# Side-chain swaps in a minibinder against an archaeal PAS domain-containing protein

Our target is a PAS domain-containing protein from Archaea.

Target sequence: MAKQESKTQHEELIKGVYEQLKEVLEESKQAIYIYYDDTHKICNQRFASLLGYKSVEEWSAVNKPFTEAFVNDESQEILVTTYRNAMEDKIGSDIEVSWKKKTGESVRTKVIMVPISHNGELLALHFISKI

Starting binder: MTPEQRRRFDAALARIRDAGGMPADVVDALGDAFETVAEKLPDFTAERAVEQLEEIAAHYEEYRRRRQ

Folding the sequences together gives this model.
């Protein structure tokens, strides 16, 4: 609702966050993704591979609603609620999420969701590990 | 990071480890990542990182209590 920003501005935002966090994304032992909205998101290769995508670019290019594309029905409400709380209250949290892989198979993980800001915009940073 | 923030940061990670809901090596990786994020993102300060870890620790401790 409140995010009616220019698409070019949002593209620059996600690129800027990527450049600042490139070391974390490339070197972490955890799968990681960063979410601004359904068309402005990025992850590391560990997360792309976890969900069965060949590359970060392939995963990022999926522009369907995030939960429809990647999240099994049983985890959609908790992920959305956690995200809303993180964006509104700036509170990090941890949950378990059942993901929908590209193949149709499922994988269940722990997710630590951390609100971050860059250039006055809020994004959700996620650290993911298998259960 | 100030010495006080360092103490709080380390204490929060120890609380997460002690709660037992996450393997110790994953907790270590989380700490390293938080430190790097605080270093790299101007708007994500050391105090913010500490506060986030303290909230996570509280959640894991509550979760542990419900498992007992």
């Amino acid at each position: 609702m409140a995010k009616q920003e220019s698409k070019t501005q949002h593209e620059e935002l996600i690129k800027g966050v990527y450049e600042q966090l490139k070391e974390v994304l490339e070197e972490s032992k955890q799968a990681i993704y960063i979410y601004y909205d359904d068309t402005h998101k990025i992850c590391n290769q560990r997360f792309a591979s976890l969900l069965g995508y060949k590359s970060v670019e392939e995963w990022s290019a999926v522009n369907k609603p995030f939960t429809e594309a990647f999240v099994n029905d049983e985890s959609q409400e908790i992920l959305v609620t956690t995200y809303r709380n993180a964006m509104e209250d700036k509170i990090g949290s941890d949950i378990e999420v059942s993901w929908k892989k590209k193949t149709g198979e499922s994988v269940r993980t722990k997710v630590i969701m951390v609100p971050i800001s860059h250039n006055g915009e809020l994004l959700a940073l996620h650290f993911i590990s298998k259960i | 990071m100030t010495p006080e923030q360092r103490r709080r940061f380390d204490a929060a990670l120890a609380r997460i480890r002690d709660a037992g809901g996450m393997p110790a090596d994953v907790v270590d990786a989380l700490g390293d990542a938080f430190e790097t994020v605080a270093e790299k993102l101007p708007d994500f300060t050391a105090e913010r990182a500490v506060e986030q870890l303290e909230e996570i620790a509280a959640h894991y401790e509550e979760y542990r209590r419900r498992r007992q």

Every structure and every effect on binding that we discuss comes from computer prediction, and none from measurement.

## The binder's Asp43 loop and its flanking helices

We begin with D43M. The binder's Asp43 sits in a loop, resting against target Ser117 and hydrogen-bonding to the backbone of Asn119. All told, this variant is predicted to bind more weakly than the starting design, our incumbent. The model cannot place it reliably, perhaps because methionine cannot supply that hydrogen bond.

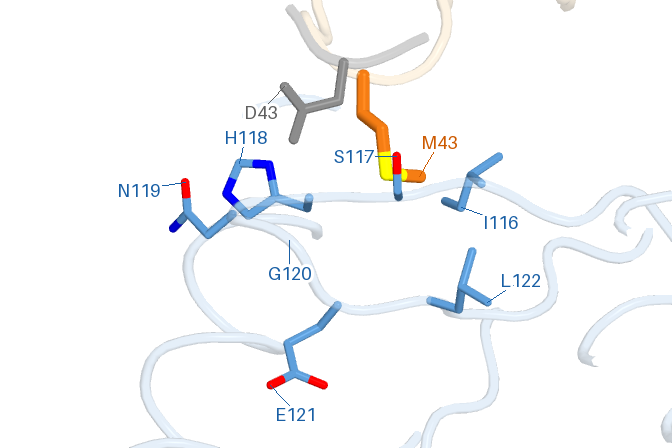
D43M laid onto the incumbent's pose near target Ser117 and Asn119, with the old side chain gray, the new one orange and target residues blue. Here and below, any dashes link polar atoms that lie close in one sampled model; the text goes by what most predictions agree on, which may be fewer bonds.

Next we pair F44W with Q52W. The binder's loop residue Phe44 lies on target Val114 and Ile116, while its Gln52, in helix 3, hydrogen-bonds to the target backbone at Lys90 and Gly92. Set against the incumbent, the predicted affinity comes out behind. No clear arrangement emerges, and either tryptophan might be too bulky.

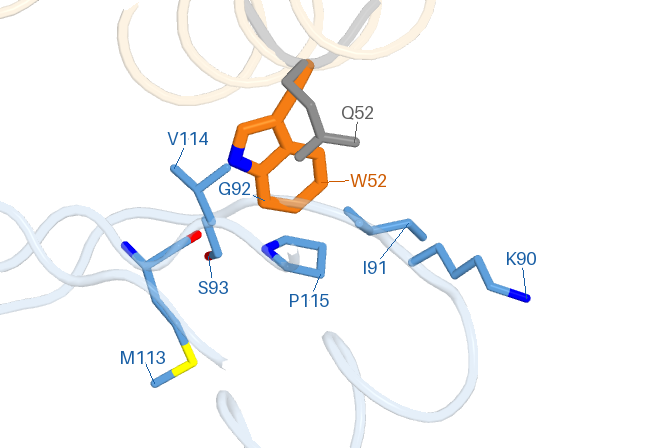
Q52W laid onto the incumbent's pose, beside target Lys90, Ile91 and Gly92.

Now consider D43N, a gentler swap opposite target Ser117 and Asn119. If the binder takes it, the complex is expected to form less readily. Its geometry is uncertain, but asparagine keeps roughly the shape of aspartate, so the missing charge may matter.

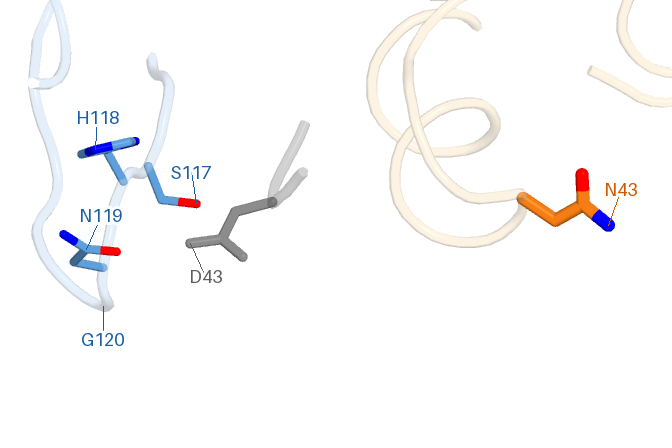
D43N overlaid on the incumbent's pose, with target Ser117 through Gly120.

K40H and R48T come together. The binder's Lys40, in helix 2, grazes target Gln20, Leu21 and Glu23, and its Arg48, in helix 3, leans on target Lys90. The pair yields a binder predicted to grip less firmly than the incumbent. Both side chains lose reach, but without a dependable structure we cannot blame either.

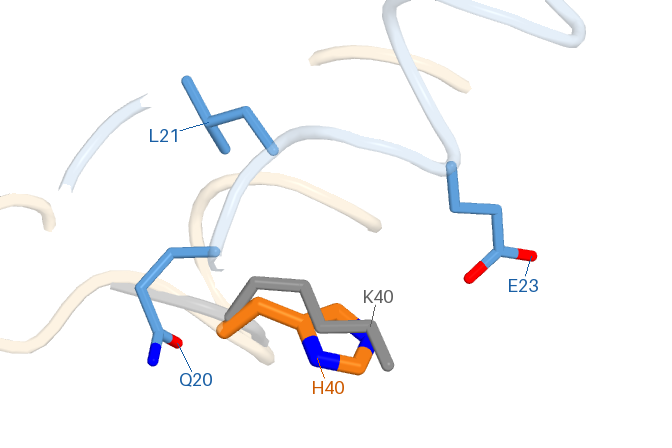
K40H placed on the incumbent's pose, near target Gln20, Leu21 and Glu23.

What about D43S, which puts a small hydroxyl where aspartate meets target Ser117 and Asn119? Under this swap, computed affinity moves downward. The binder finds no convincing position, and I infer that polarity alone cannot replace the carboxylate.

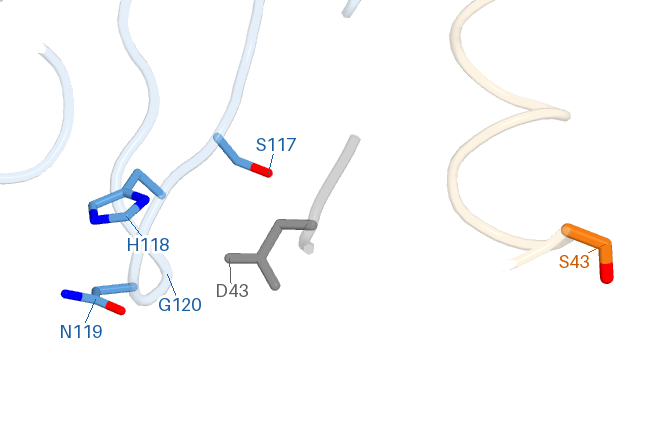
D43S laid onto the incumbent's pose, alongside target Ser117 and Asn119.

## The hydrophobic face and its borders

M22F changes a binder loop methionine that only brushes target Ile112. Against the incumbent, it likely loses on predicted binding. We get no trustworthy contacts, though a rigid ring may fit less easily than a flexible chain.

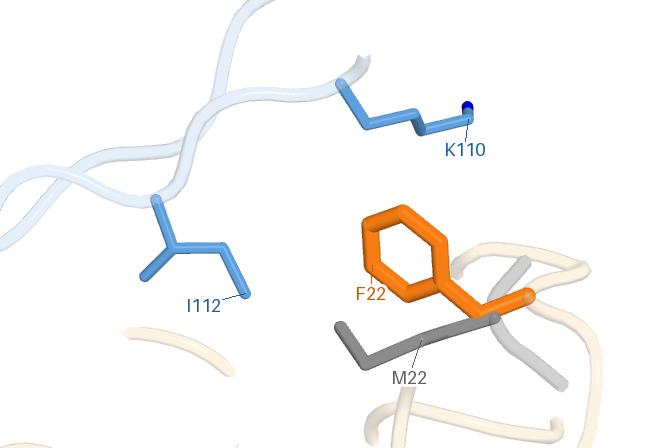
M22F beside target Lys110 and Ile112.

V37W takes us to the binder's helix 2, where valine nestles against target Leu21 and Leu125. Overall, the modelled variant binds more weakly. Its placement is unresolved, and crowding by the large indole is a plausible cause.

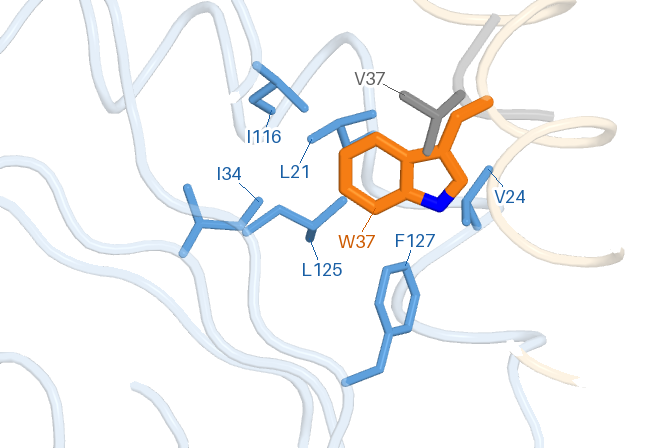
V37W among target Leu21, Val24, Leu125 and Phe127.

With L41Y, we replace a binder loop leucine that contacts target Gln20, Leu21 and Ile116. The computed affinity falls behind the incumbent's. There is no reliable complex to inspect, but tyrosine's ring or hydroxyl may be hard to accommodate.

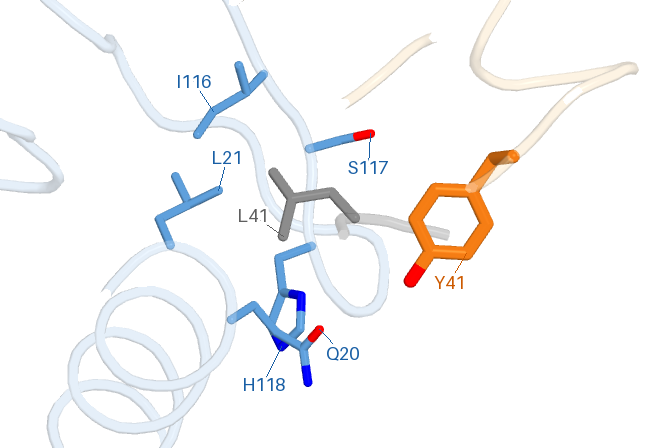
L41Y overlaid on the incumbent's pose, near target Gln20, Leu21 and Ile116.

Now V37L joins D43N, altering the valine on target Leu21 and Leu125 and the aspartate at target Ser117 and Asn119. With both swaps, the complex is predicted to form less readily. The docking is uncertain, and since D43N already loses alone, we learn little about leucine.

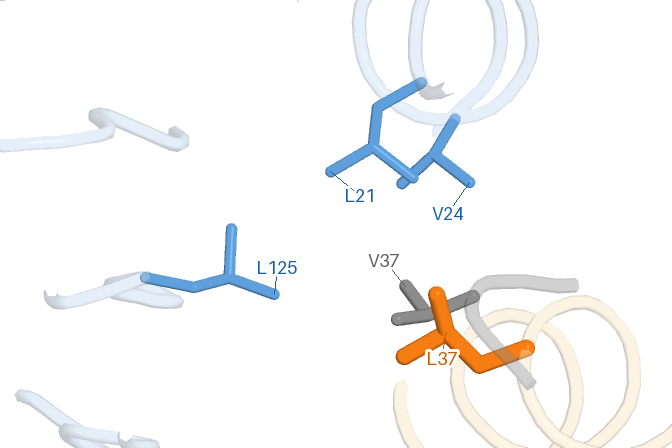
V37L placed on the incumbent's pose, with target Leu21, Val24 and Leu125.

L41M returns us to the leucine against target Gln20, Leu21 and Ile116. It yields a binder expected to grip about as firmly as the incumbent, which stays. Methionine keeps target Gln20 and Leu21 and trades Ile116 for His118. Perhaps this position accepts a pliable, leucine-sized chain more easily than a ring.

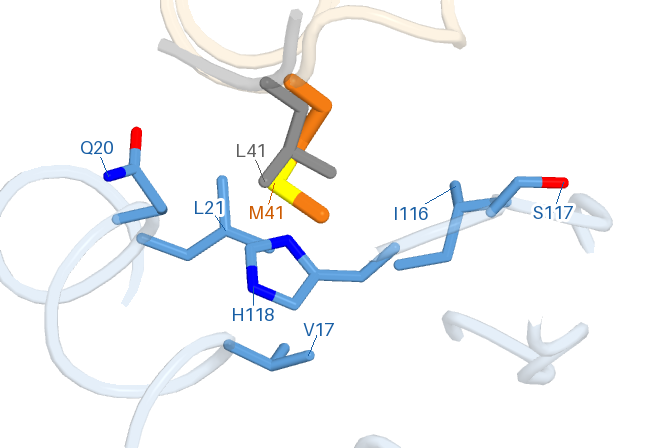
L41M near target Gln20, Leu21, Ile116 and His118.

Take F44E with Q52N, replacing the ring on target Val114 and Ile116 and the amide bonded to target Lys90 and Gly92. Under these swaps, predicted affinity drops. No binding mode stands out. A charge on a greasy surface could be costly, as could a shorter amide, and we cannot separate the two.

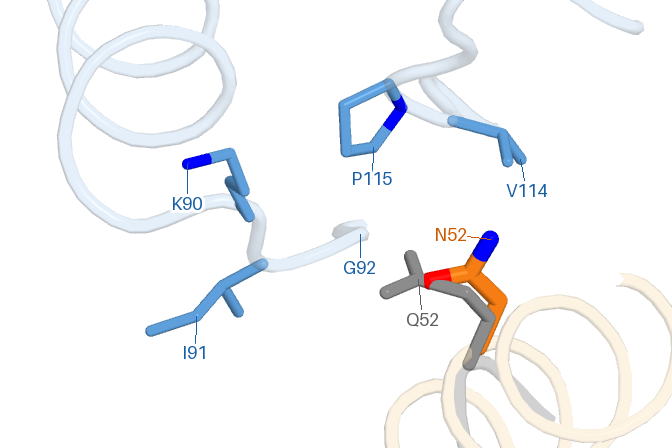
Q52N laid onto the incumbent's pose, by target Lys90 and Gly92.

M22F reappears, this time with Q52M. The original methionine skims target Ile112, and the glutamine bonds to the target backbone at Lys90 and Gly92. Against the incumbent, the pair likely loses on modelled binding. The contacts cannot be read with confidence. Methionine lacks glutamine's amide, but M22F alone could explain the result.

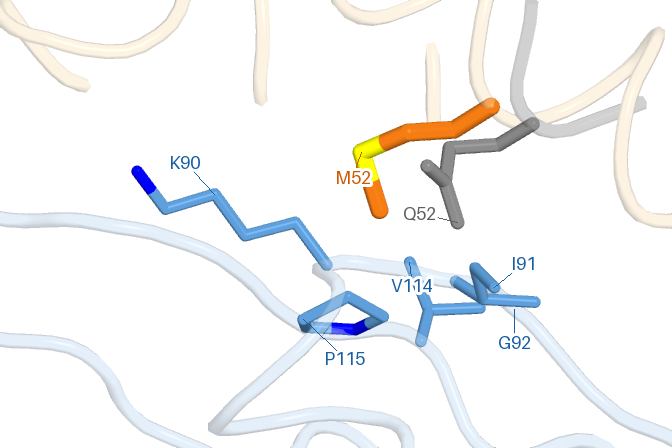
Q52M with target Lys90, Gly92 and Val114.

K40L removes the charge from the binder lysine lightly touching target Gln20, Leu21 and Glu23. All told, the variant is computed to bind more weakly. Its position remains unsettled, so I can only suggest a lost attraction to target Glu23.

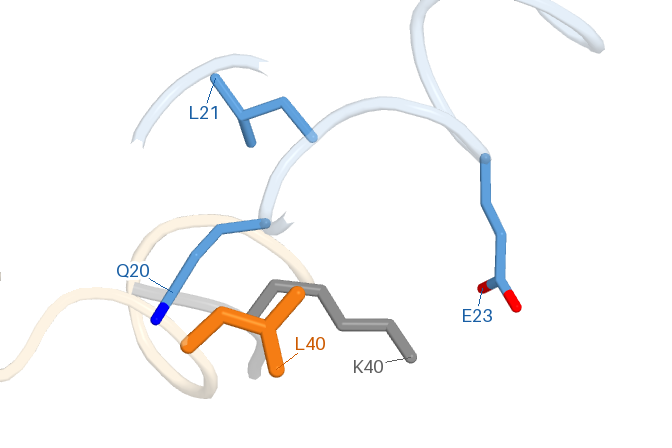
K40L facing target Gln20, Leu21 and Glu23.

## The polar edges

A29D changes an alanine in the binder's helix 2 that just reaches target Gln30. Set against the incumbent, the predicted affinity comes out far ahead, and this variant takes over. Asp29 hydrogen-bonds to target Ser28, Gln30 and the backbone of Lys29, while settling against Ser28 and Lys29. Elsewhere, binder Gln52 and Glu55 gain contact with target Ile91. The carboxylate probably gives this target loop polar partners that a methyl group cannot.

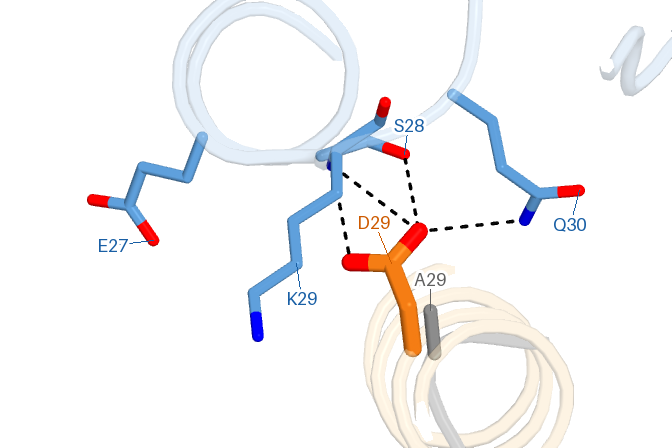
A29D beside target Ser28, Lys29 and Gln30.

Carrying Asp29 forward, we try D43I. In this incumbent, the binder's Asp43 rests on target Ser117. If it becomes isoleucine, the complex is expected to form far less readily. We have no credible structure, but the result fits a preference for a carboxylate here.

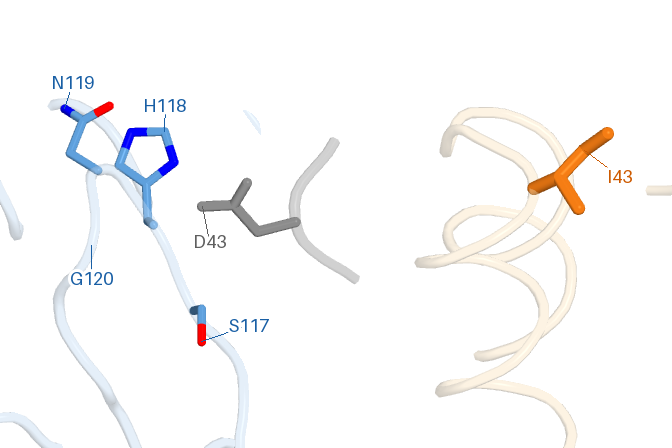
D43I overlaid on the incumbent's pose, with target Ser117 through Gly120.

E55A and Y63K both lie in the binder's helix 3, where Glu55 touches target Ile91 and Tyr63 has no lasting partner on the target. Together they yield a binder predicted to grip more firmly, and both enter the incumbent. Ala55 only grazes target Ile91 and Gly92, while Lys63 forms a salt bridge with target Asp94. That bridge is a tempting explanation, but neither swap is tested alone.

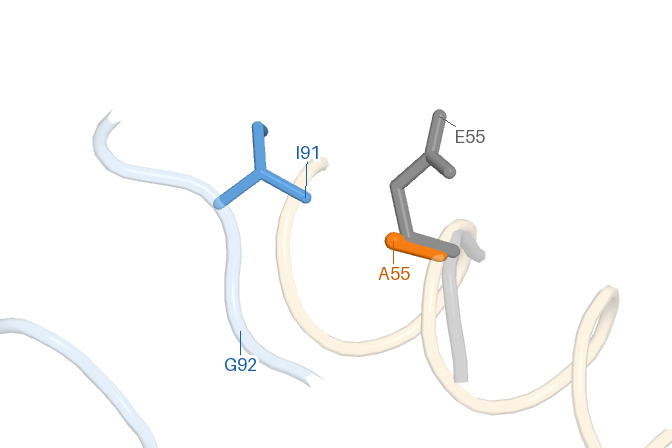
E55A next to target Ile91 and Gly92.

Now we combine D29L and Q52L. The binder's Asp29 bonds to target Ser28, Lys29 and Gln30. Its Gln52 bonds to the target backbone at Lys90 and Gly92 and lies against Ile91, Val114 and Pro115. Under these swaps, computed affinity moves sharply downward. No dependable pose results. Leucine side chains cannot hydrogen-bond, so the loss could come from either site or both.

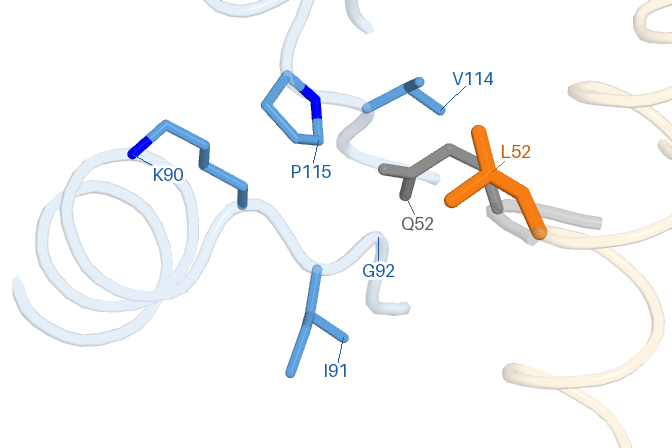
Q52L among target Lys90, Ile91, Gly92, Val114 and Pro115.

## Where the helices meet target Phe127 and Ile91

A33L enlarges an alanine in the binder's helix 2 that sits on target Phe127. Against the incumbent, it likely wins on predicted binding, and we carry it forward. Leu33 reaches target Val24, Ile32 and Leu125 as well as Phe127, probably filling spare hydrophobic space.

Other contacts shift too. Binder Gly20 gains a backbone hydrogen bond to target Lys110, and binder Val26 meets target Phe127. The binder's Asp29 leaves target Ser28 and settles against Gln30, while its Asp25 loses a salt bridge to target Lys29. The gains apparently outweigh those losses.

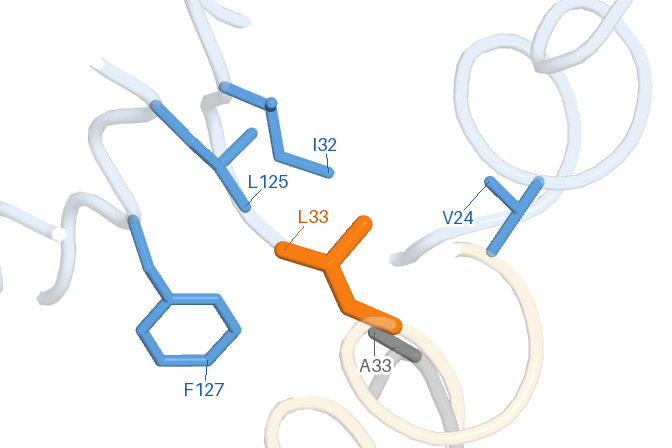
A33L among target Val24, Ile32, Leu125 and Phe127.

A55V enlarges an alanine in the binder's helix 3 that scarcely meets target Ile91. All told, the variant is predicted to bind about the same, so Ala55 stays. Valine does rest on Ile91, but the binder loses hydrogen bonds from its Gly20 to target Lys110 and from its His59 to target Ser93, plus its Gln52 contact with target Pro115. These changes may cancel out.

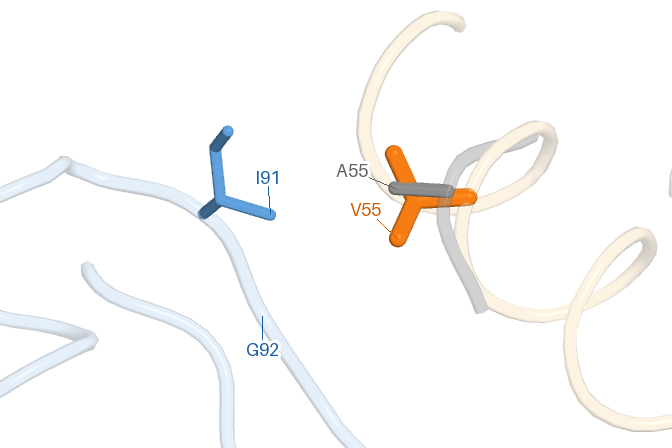
A55V beside target Ile91 and Gly92.

## The whole interface

Our best design carries A29D, A33L, E55A and Y63K, and its predicted binding is far better than the starting design's.

Final binder: MTPEQRRRFDAALARIRDAGGMPADVVDDLGDLFETVAEKLPDFTAERAVEQLEAIAAHYEEKRRRRQ

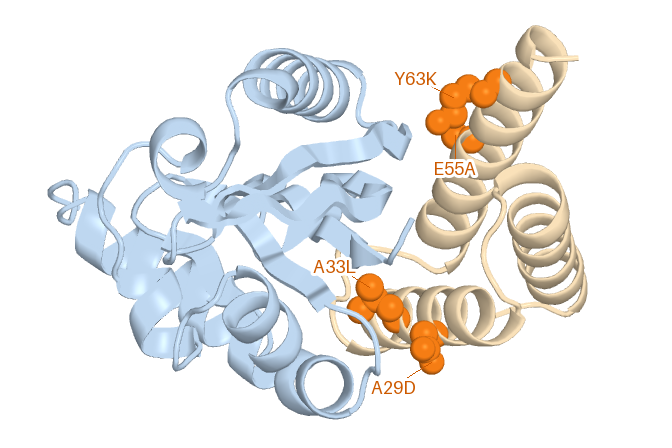
The final complex, with the target pale blue, the binder pale orange and side chains that differ from the start as orange spheres.

So what does this target want? The predictions favor a hydrophobic center, with binder Leu30, Leu33, Phe34, Val37 and Phe44 covering target residues that include Leu21, Val24, Ile112, Val114 and Phe127. Size appears to matter site by site. In the binder, leucine beats alanine at 33, valine beats tryptophan at 37, and leucine or methionine beats tyrosine at 41. Alanine and valine fare alike at 55.

Around that center, they favor specific polar partners: aspartate at binder position 29 for the target's Gln30 loop, and aspartate at 43 for its Asn119 loop. Glutamine at 52 for the target backbone and lysine at 63 for target Asp94 also look useful, though that evidence comes only from paired swaps.

They advise against replacing the binder's Asp43, even with asparagine, against trading its Lys40 for leucine, and against the aromatic rings tried at its positions 22, 37 and 41.